# Side-chain changes in a nanobody against a fibronectin type III-like domain

The target was a fibronectin type III-like domain-containing protein from Bacteroidota.

Target sequence: MPQKQYAANEVITFSINVKNTGKMDADEVVQAYIEYPNLERMPLKELKGFKRISVKQGGEQVAEIQIPVAELQKWDLQKHKFQLYKGDYKLMIGSDSATPKLNAVFRL

Starting nanobody (VHH), numbered sequentially along the chain: EVQLVESGGGLVQAGGSLGLSCSASGLTVRTYLMGWYRQAPGKQREFVARIDVLGNTKYADTVKGRFTISRDNAKNTVYLQMNSLKPEDTAVYYCSSEDINGEQYWGQGTLVTVSS

Backbone model:
């Protein structure tokens, strides 16, 4: 199957189950990073979505994240305008920005 | 309690087709990374296919073009359609899931035997 493709006016929407395996009720922060296709600029990875949810000890909740595709525009120095770069993007989802564990791929 | 239950395994002749199902309870397949692995006797478990939370799929090179993973969120079930089966596809096939923390859950497996 080909990678999921989004149009410029769409919103990337997904849901993630979050368990609290700790010893106390806690707020959990789901973070969604976007890794851009082979762009010249660094860094290629940006935080584009997050949701803070309360999860009781031993419980679980579903977090819904929305990322408008228009927010993925980048300033193109040669064309002097914002542009949505075509290509394969990586969505990286985690509760920790250092090593997100759950990955998905999409195309613009 | 998370449970993944595979079904659809059996004996099939080379060149044939077989569809596997993975019924999930205790998790929602829509909110997890879902996949299939297989293990032939005496070999290490190897990746076969996966489907991510956006619906994108990835396949091992050995099965590309022959196998298709899909998901039915309403039935909370993941499928593996296997076409053009070869004797080397003989293995126990396992359904898997992975959550946001990288924790993996496994089914008990279903045996697929492909005869020549």
């Amino acid at each position: 199957m080909p990678q999921k493709q989004y149009a410029a006016n769409e919103v990337i929407t997904f849901s993630i189950n979050v368990k609290n395996t700790g010893k106390m009720d806690a707020d959990e922060v789901v973070q969604a990073y976007i890794e851009y296709p082979n762009l010249e600029r660094m860094p290629l990875k940006e935080l584009k979505g997050f949701k803070r949810i309360s999860v009781k000890q031993g419980g679980e909740q579903v977090a819904e994240i929305q990322i408008p595709v228009a927010e993925l525009q980048k300033w193109d120095l040669q064309k002097h305008k914002f542009q949505l770069y075509k290509g394969d993007y990586k969505l990286m989802i985690g509760s920790d920005s250092a090593t997100p564990k759950l990955n998905a791929v999409f195309r613009l | 309690e998370v449970q993944l239950v595979e079904s659809g395994g059996g004996l099939v002749q080379a060149g044939g087709s077989l569809g596997l199902s993975c019924s999930a309870s205790g998790l929602t397949v829509r909110t997890y990374l879902m996949g299939w692995y297989r293990q032939a006797p005496g070999k290490q478990r190897e990746f076969v296919a996966r489907i991510d939370v956006l619906g994108n799929t990835k396949y091992a090179d050995t099965v590309k073009g022959r196998f298709t993973i899909s998901r039915d969120n309403a039935k909370n079930t993941v499928y593996l359609q296997m076409n053009s089966l070869k004797p080397e596809d003989t293995a126990v096939y396992y359904c898997s899931s992975e959550d946001i923390n990288g924790e993996q859950y496994w089914g008990q497996g279903t045996l697929v035997t492909v005869s020549s």

All structures and binding outcomes described here were computer predictions, not measurements.

## Y32H

Predicted binding deteriorated after Y32H. The change put a smaller, more polar ring into CDR1 of the starting nanobody, which served as the first template. Neither version could be placed reliably on the target, so no contact explained the loss.

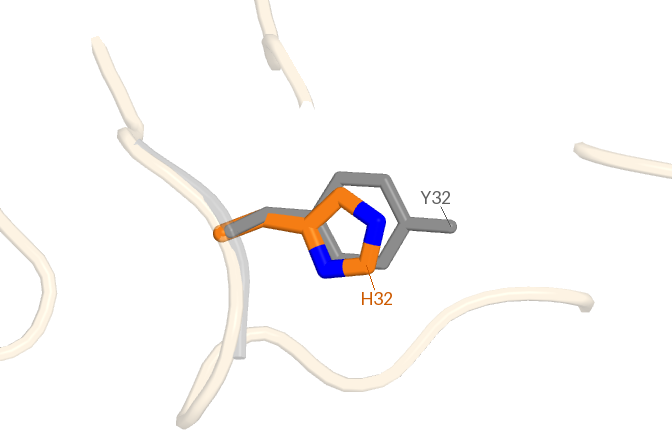
Y32H with the old binder laid onto the new pose, old side chain in gray and new in orange; no target residue (otherwise blue) lies close enough to be drawn. Only one of the repeated predictions is pictured each time, with dashes for its possible hydrogen bonds; the text goes by what most predictions agree on, which may be fewer bonds.

## D52G

With D52G in the sequence, the expected affinity was lower. Glycine removed a carboxylate from CDR2 and allowed the backbone more freedom, but the binding mode was uncertain both before and after.

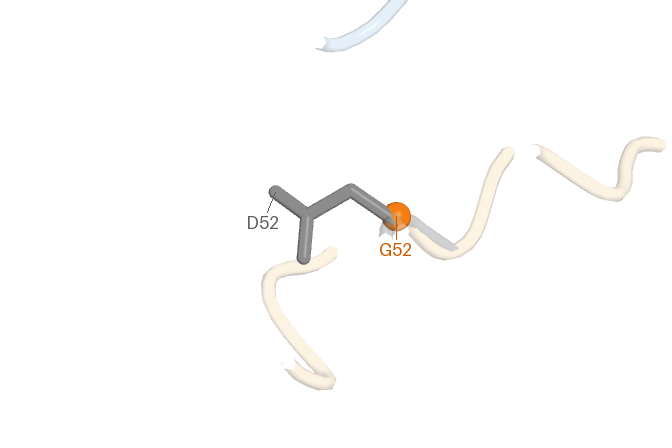
D52G with the old binder laid onto the new pose and no target residue near enough to draw.

## G102I

For mutant G102I, the affinity prediction pointed down. A branched hydrophobic residue replaced a flexible glycine in CDR3. The complex remained ill defined, leaving the cause open.

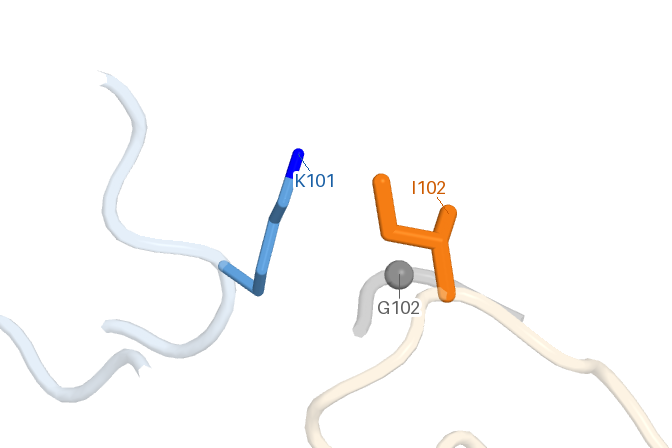
G102I beside target residue K101.

## R30V

The modelled interaction benefited from R30V. The template had lacked a dependable binding mode and this mutant acquired one, although V30 in CDR1 made no lasting contact with the target. The effect was presumably indirect: removing a long, charged side chain may have let the neighboring residues settle. R30V became the template.

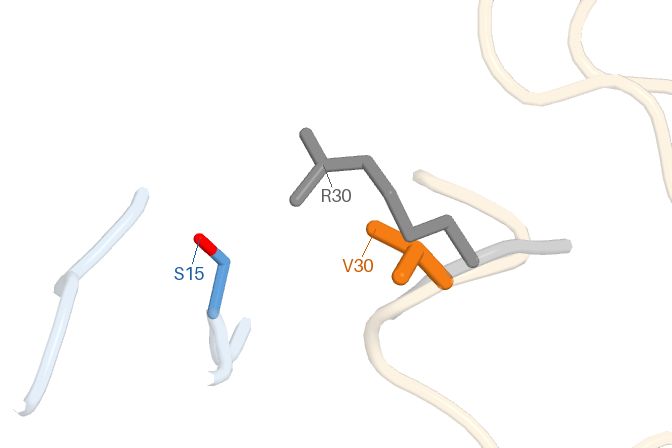
R30V beside target residue S15.

## D52W

The D52W mutant was predicted to bind less strongly than the template. The binder's D52 had rested against A104 in a target strand, whereas with tryptophan no reliable complex emerged. The large indole may have been difficult to accommodate there.

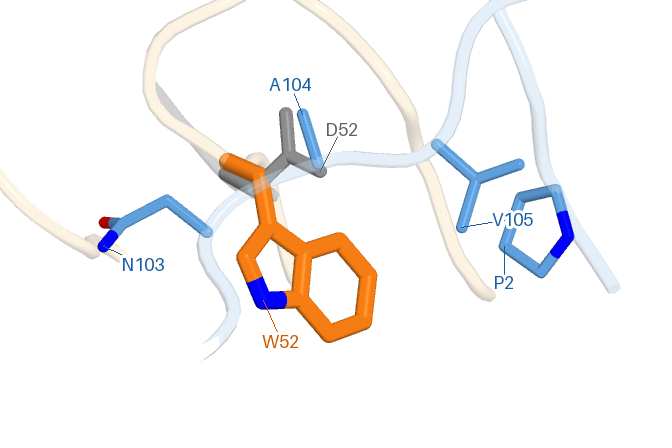
D52W with target residues P2, N103, A104 and V105.

## D52G again

Computed binding deteriorated sharply after D52G, this time made alongside V30. The side chain that had touched target A104 was gone, and the binding mode became uncertain. Since both glycine and tryptophan lost ground, the position seemed to need something of aspartate's size or polarity.

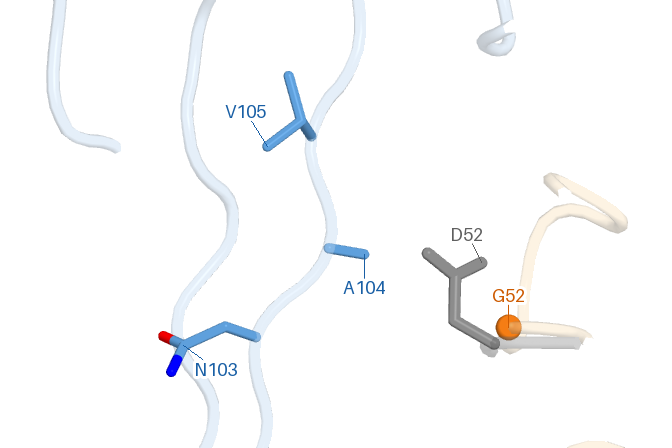
D52G laid onto the template's pose, with target residues N103, A104 and V105.

## G26L

Once G26L was introduced, the predicted affinity fell. G26 in CDR1 had only grazed target E60, and the leucine mutant could not be placed with confidence. So faint a contact explained little, though the loop may have relied on glycine's backbone freedom.

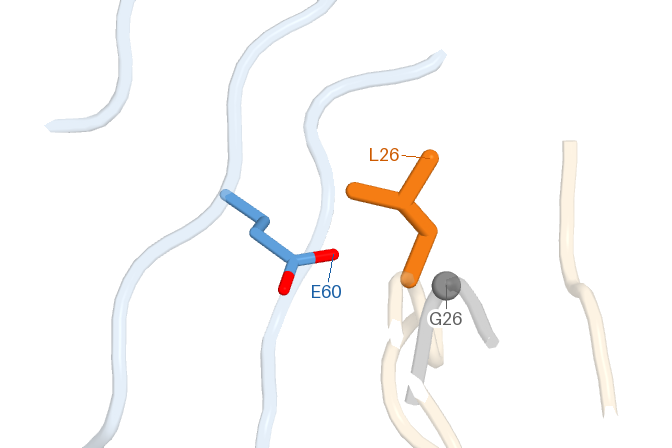
G26L beside target residue E60.

## T31Y

For T31Y, the affinity prediction moved up. The binder's T31 in CDR1 had touched only target I16. Tyrosine lay against the strand segment S15, I16 and N17, reached V62, and formed a backbone-to-backbone hydrogen bond with N17. Nearby, the binder's Y32 gained a hydrogen bond to N17, and its L33 met target L102.

The broad ring probably covered the strand surface better than threonine and helped seat the whole loop. The template now carried R30V/T31Y.

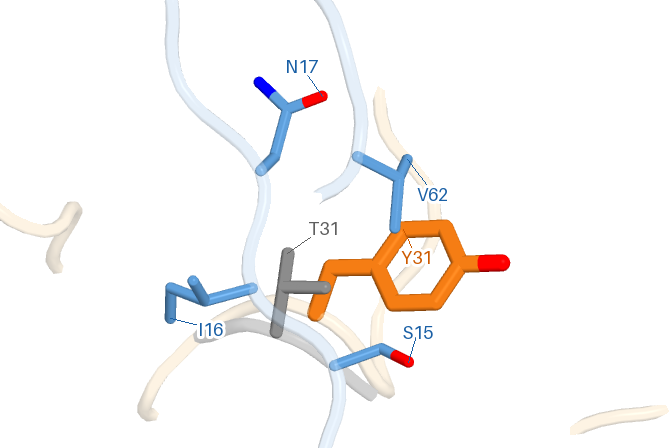
T31Y with target residues S15, I16, N17 and V62.

## L54F

The predicted interaction suffered badly from L54F. L54 in CDR2 had nestled among target F14, L91, A104 and F106, a hydrophobic cluster on the strands. With phenylalanine, the complex lost its definition. Both residues are nonpolar, so shape was the likely problem: a rigid, flat ring may not fit where a branched aliphatic chain does.

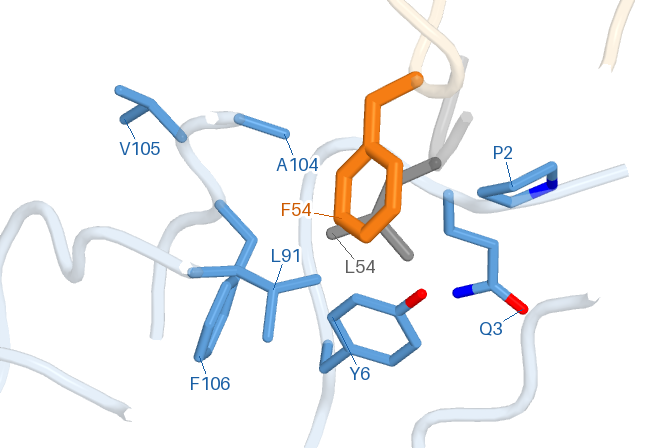
L54F with target residues P2, Q3, Y6, L91, A104, V105 and F106.

## Y32Q

The Y32Q mutant was expected to bind more weakly than the template. The binder's Y32 had both leaned against target N17 and hydrogen-bonded to it. Glutamine kept the contact but lost the bond, suggesting that a polar group alone was insufficient without tyrosine's reach and rigidity.

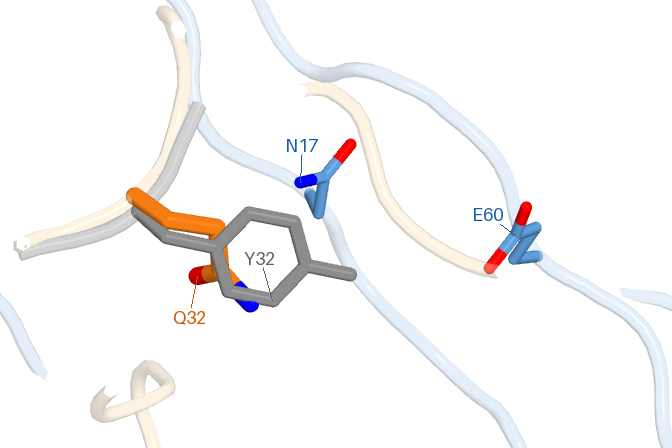
Y32Q with target residues N17 and E60.

## N56E

Modelled binding deteriorated greatly after N56E. N56 in CDR2 had touched Q3 and K4 in the target's N-terminal loop and V105 in a strand, hydrogen-bonding to the backbone of K4 and V105. The glutamate mutant had no dependable placement. An amide can both donate and accept hydrogen bonds, whereas the longer carboxylate can only accept, and the nearby lysine apparently offered no compensation.

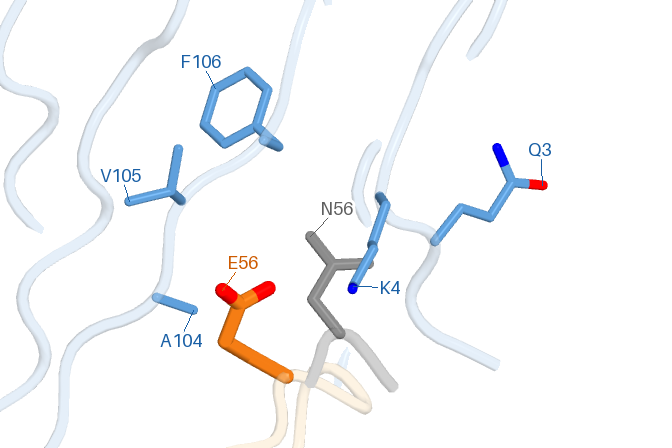
N56E with target residues Q3, K4, A104, V105 and F106.

## V53W

With V53W in place, the expected affinity was much lower. V53 in CDR2 had sat against target F14, part of the cluster that held the binder's L54. Tryptophan left the binding mode unresolved, plausibly because its bulk crowded a surface suited to a compact side chain.

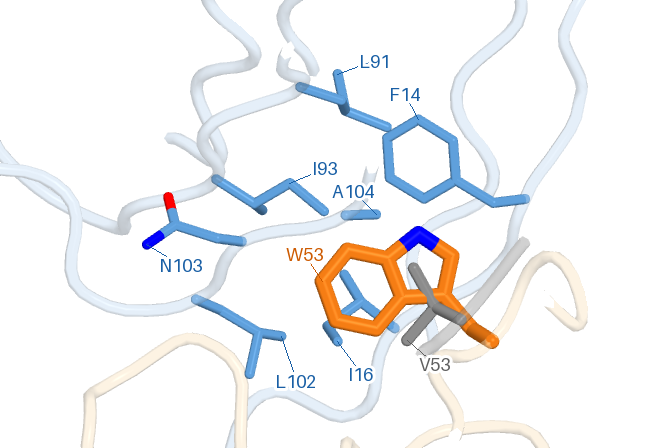
V53W laid onto the template's pose, with target residues F14, I16, L91, I93, L102, N103 and A104.

## G102W

For G102W, the affinity prediction dropped steeply. The binder's G102 had merely brushed target K101, yet tryptophan left no trustworthy complex. Together with the earlier isoleucine, this suggested that CDR3 needed either little bulk or a flexible backbone here.

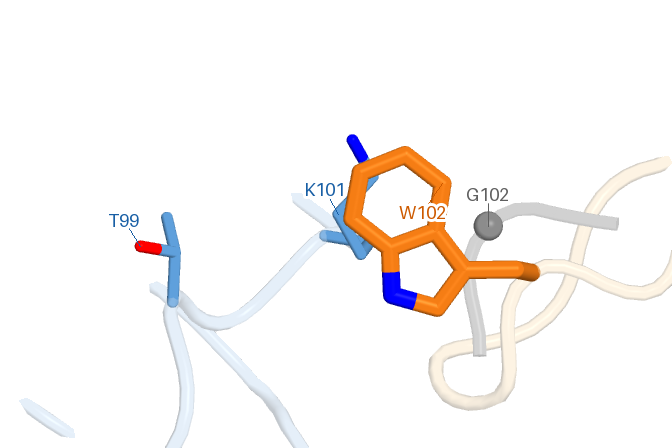
G102W laid onto the template's pose, with target residues T99 and K101.

## Y31H

The computed interaction suffered from Y31H. Like the binder's Y31, histidine touched target S15, I16, N17 and V62, but the backbone hydrogen bond to N17 disappeared. The smaller ring may have held the main chain in a less favorable position.

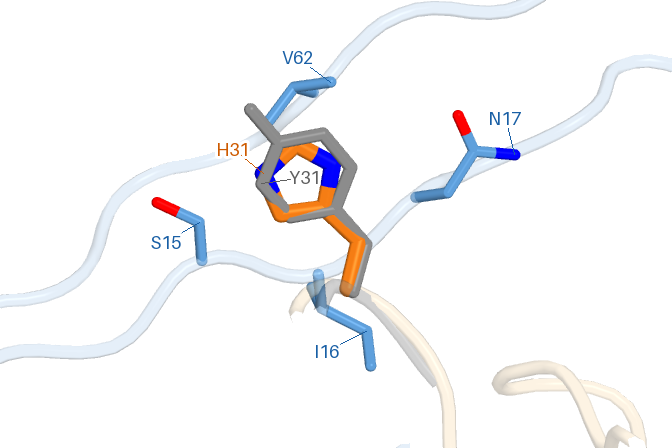
Y31H with target residues S15, I16, N17 and V62.

## Y31R

The Y31R mutant was predicted to bind far less strongly than the template. Tyrosine's hold on the target's S15–N17 strand and V62 gave way to an uncertain complex. A flexible, charged chain was probably a poor match for this partly hydrophobic surface. Of the residues tried at binder position 31, tyrosine fared best.

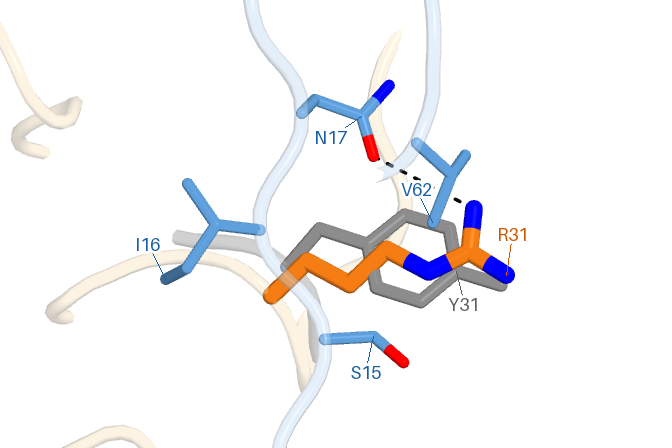
Y31R with target residues S15, I16, N17 and V62.

## N56Y

Predicted binding deteriorated markedly after N56Y. The binder's asparagine had bridged the backbone of target K4 and V105, and with tyrosine no convincing arrangement was found. As with glutamate, the larger side chain probably could not reproduce the short amide's hydrogen-bond geometry.

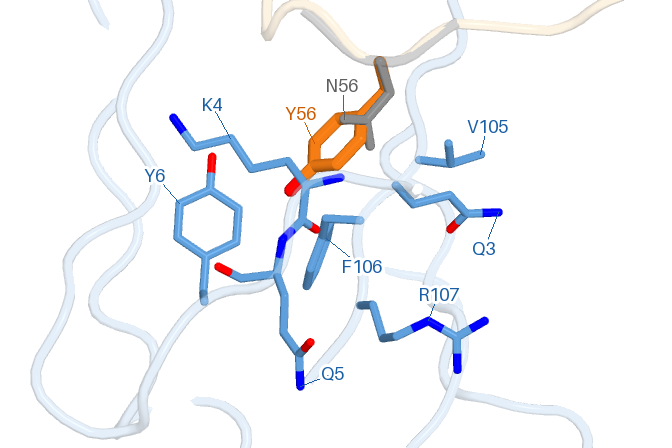
N56Y laid onto the template's pose, with target residues Q3, K4, Q5, Y6, V105, F106 and R107.

## D52A

Once D52A was made, the modelled affinity was far lower. In this template, the binder's D52 both touched target A104 and hydrogen-bonded to the backbone of V105. The alanine mutant had no reliable binding mode. Alanine, glycine and tryptophan all lack the carboxylate, which may have served to meet the target backbone or to organize CDR2 itself.

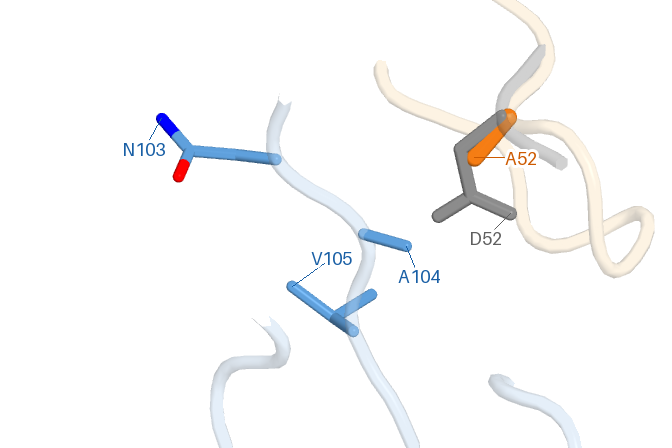
D52A laid onto the template's pose, with target residues N103, A104 and V105.

## L33F

For L33F, the affinity prediction rose substantially. The binder's L33 in CDR1 had reached only target L102. Phenylalanine kept that contact and extended to I93 and N103, while the binder's R50 gained a hydrogen bond to the backbone of N103. The ring appeared to fill room that leucine had left unused on these strands. The change was retained.

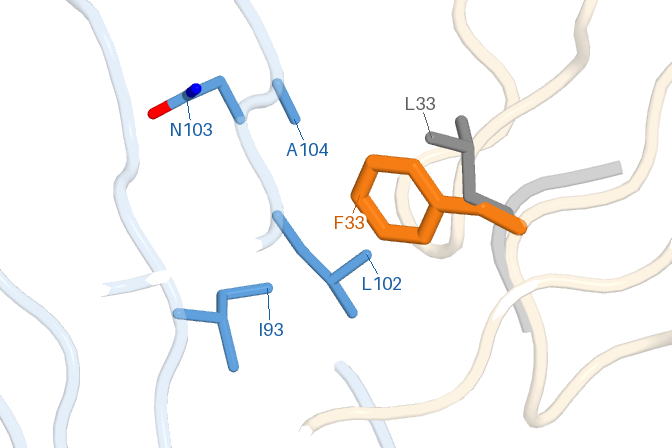
L33F with target residues I93, L102, N103 and A104.

## The resulting nanobody

The best design was R30V/T31Y/L33F. It was predicted to bind far better than the starting nanobody, although its modelled interface was only moderately certain.

Final sequence: EVQLVESGGGLVQAGGSLGLSCSASGLTVVYYFMGWYRQAPGKQREFVARIDVLGNTKYADTVKGRFTISRDNAKNTVYLQMNSLKPEDTAVYYCSSEDINGEQYWGQGTLVTVSS

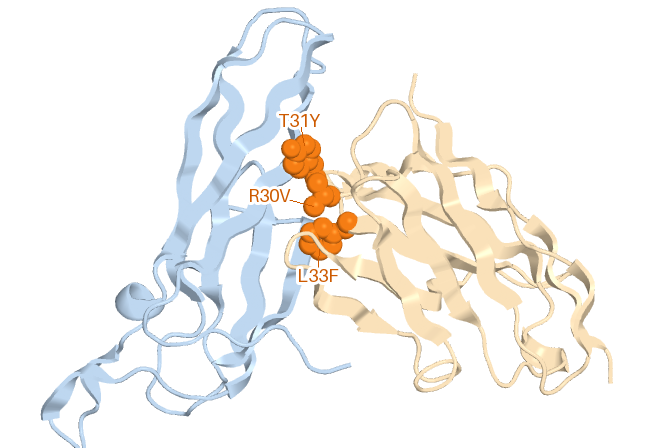
The whole final complex, with the target in pale blue, the binder in pale orange and the side chains that differ from the start as orange spheres.

## What the target asked of a binder

In CDR1, the predictions favored aromatic residues against the target's strands: Y31 along S15–N17 and V62, Y32 hydrogen-bonded to N17, and F33 against I93, L102 and N103. Valine was preferred to arginine at binder position 30, despite making no steady contact.

In CDR2, they favored modest size and close fit: V53 against target F14, L54 in the cluster of F14, L91, A104 and F106, D52 beside A104, and the N56 amide bonded to the backbone of K4 and V105.

The binder's R50 bond to the backbone of N103 and its CDR3 contacts completed the modelled interface. E98 lay against target L102, I100 sat among the target's I16, V30, I93, G94 and S95, and N101 hydrogen-bonded to S95. These binder positions were never varied, so their preferences remained unknown.

The predictions argued against large rings at binder positions 52, 53, 54 and 56, trimming D52, putting glutamate at 56 or arginine at 31, exchanging the CDR1 tyrosines for smaller polar residues, and replacing G26 or G102 with bulky hydrophobic ones. Added bulk was favored only at positions 31 and 33, where the target appeared to offer more surface to cover.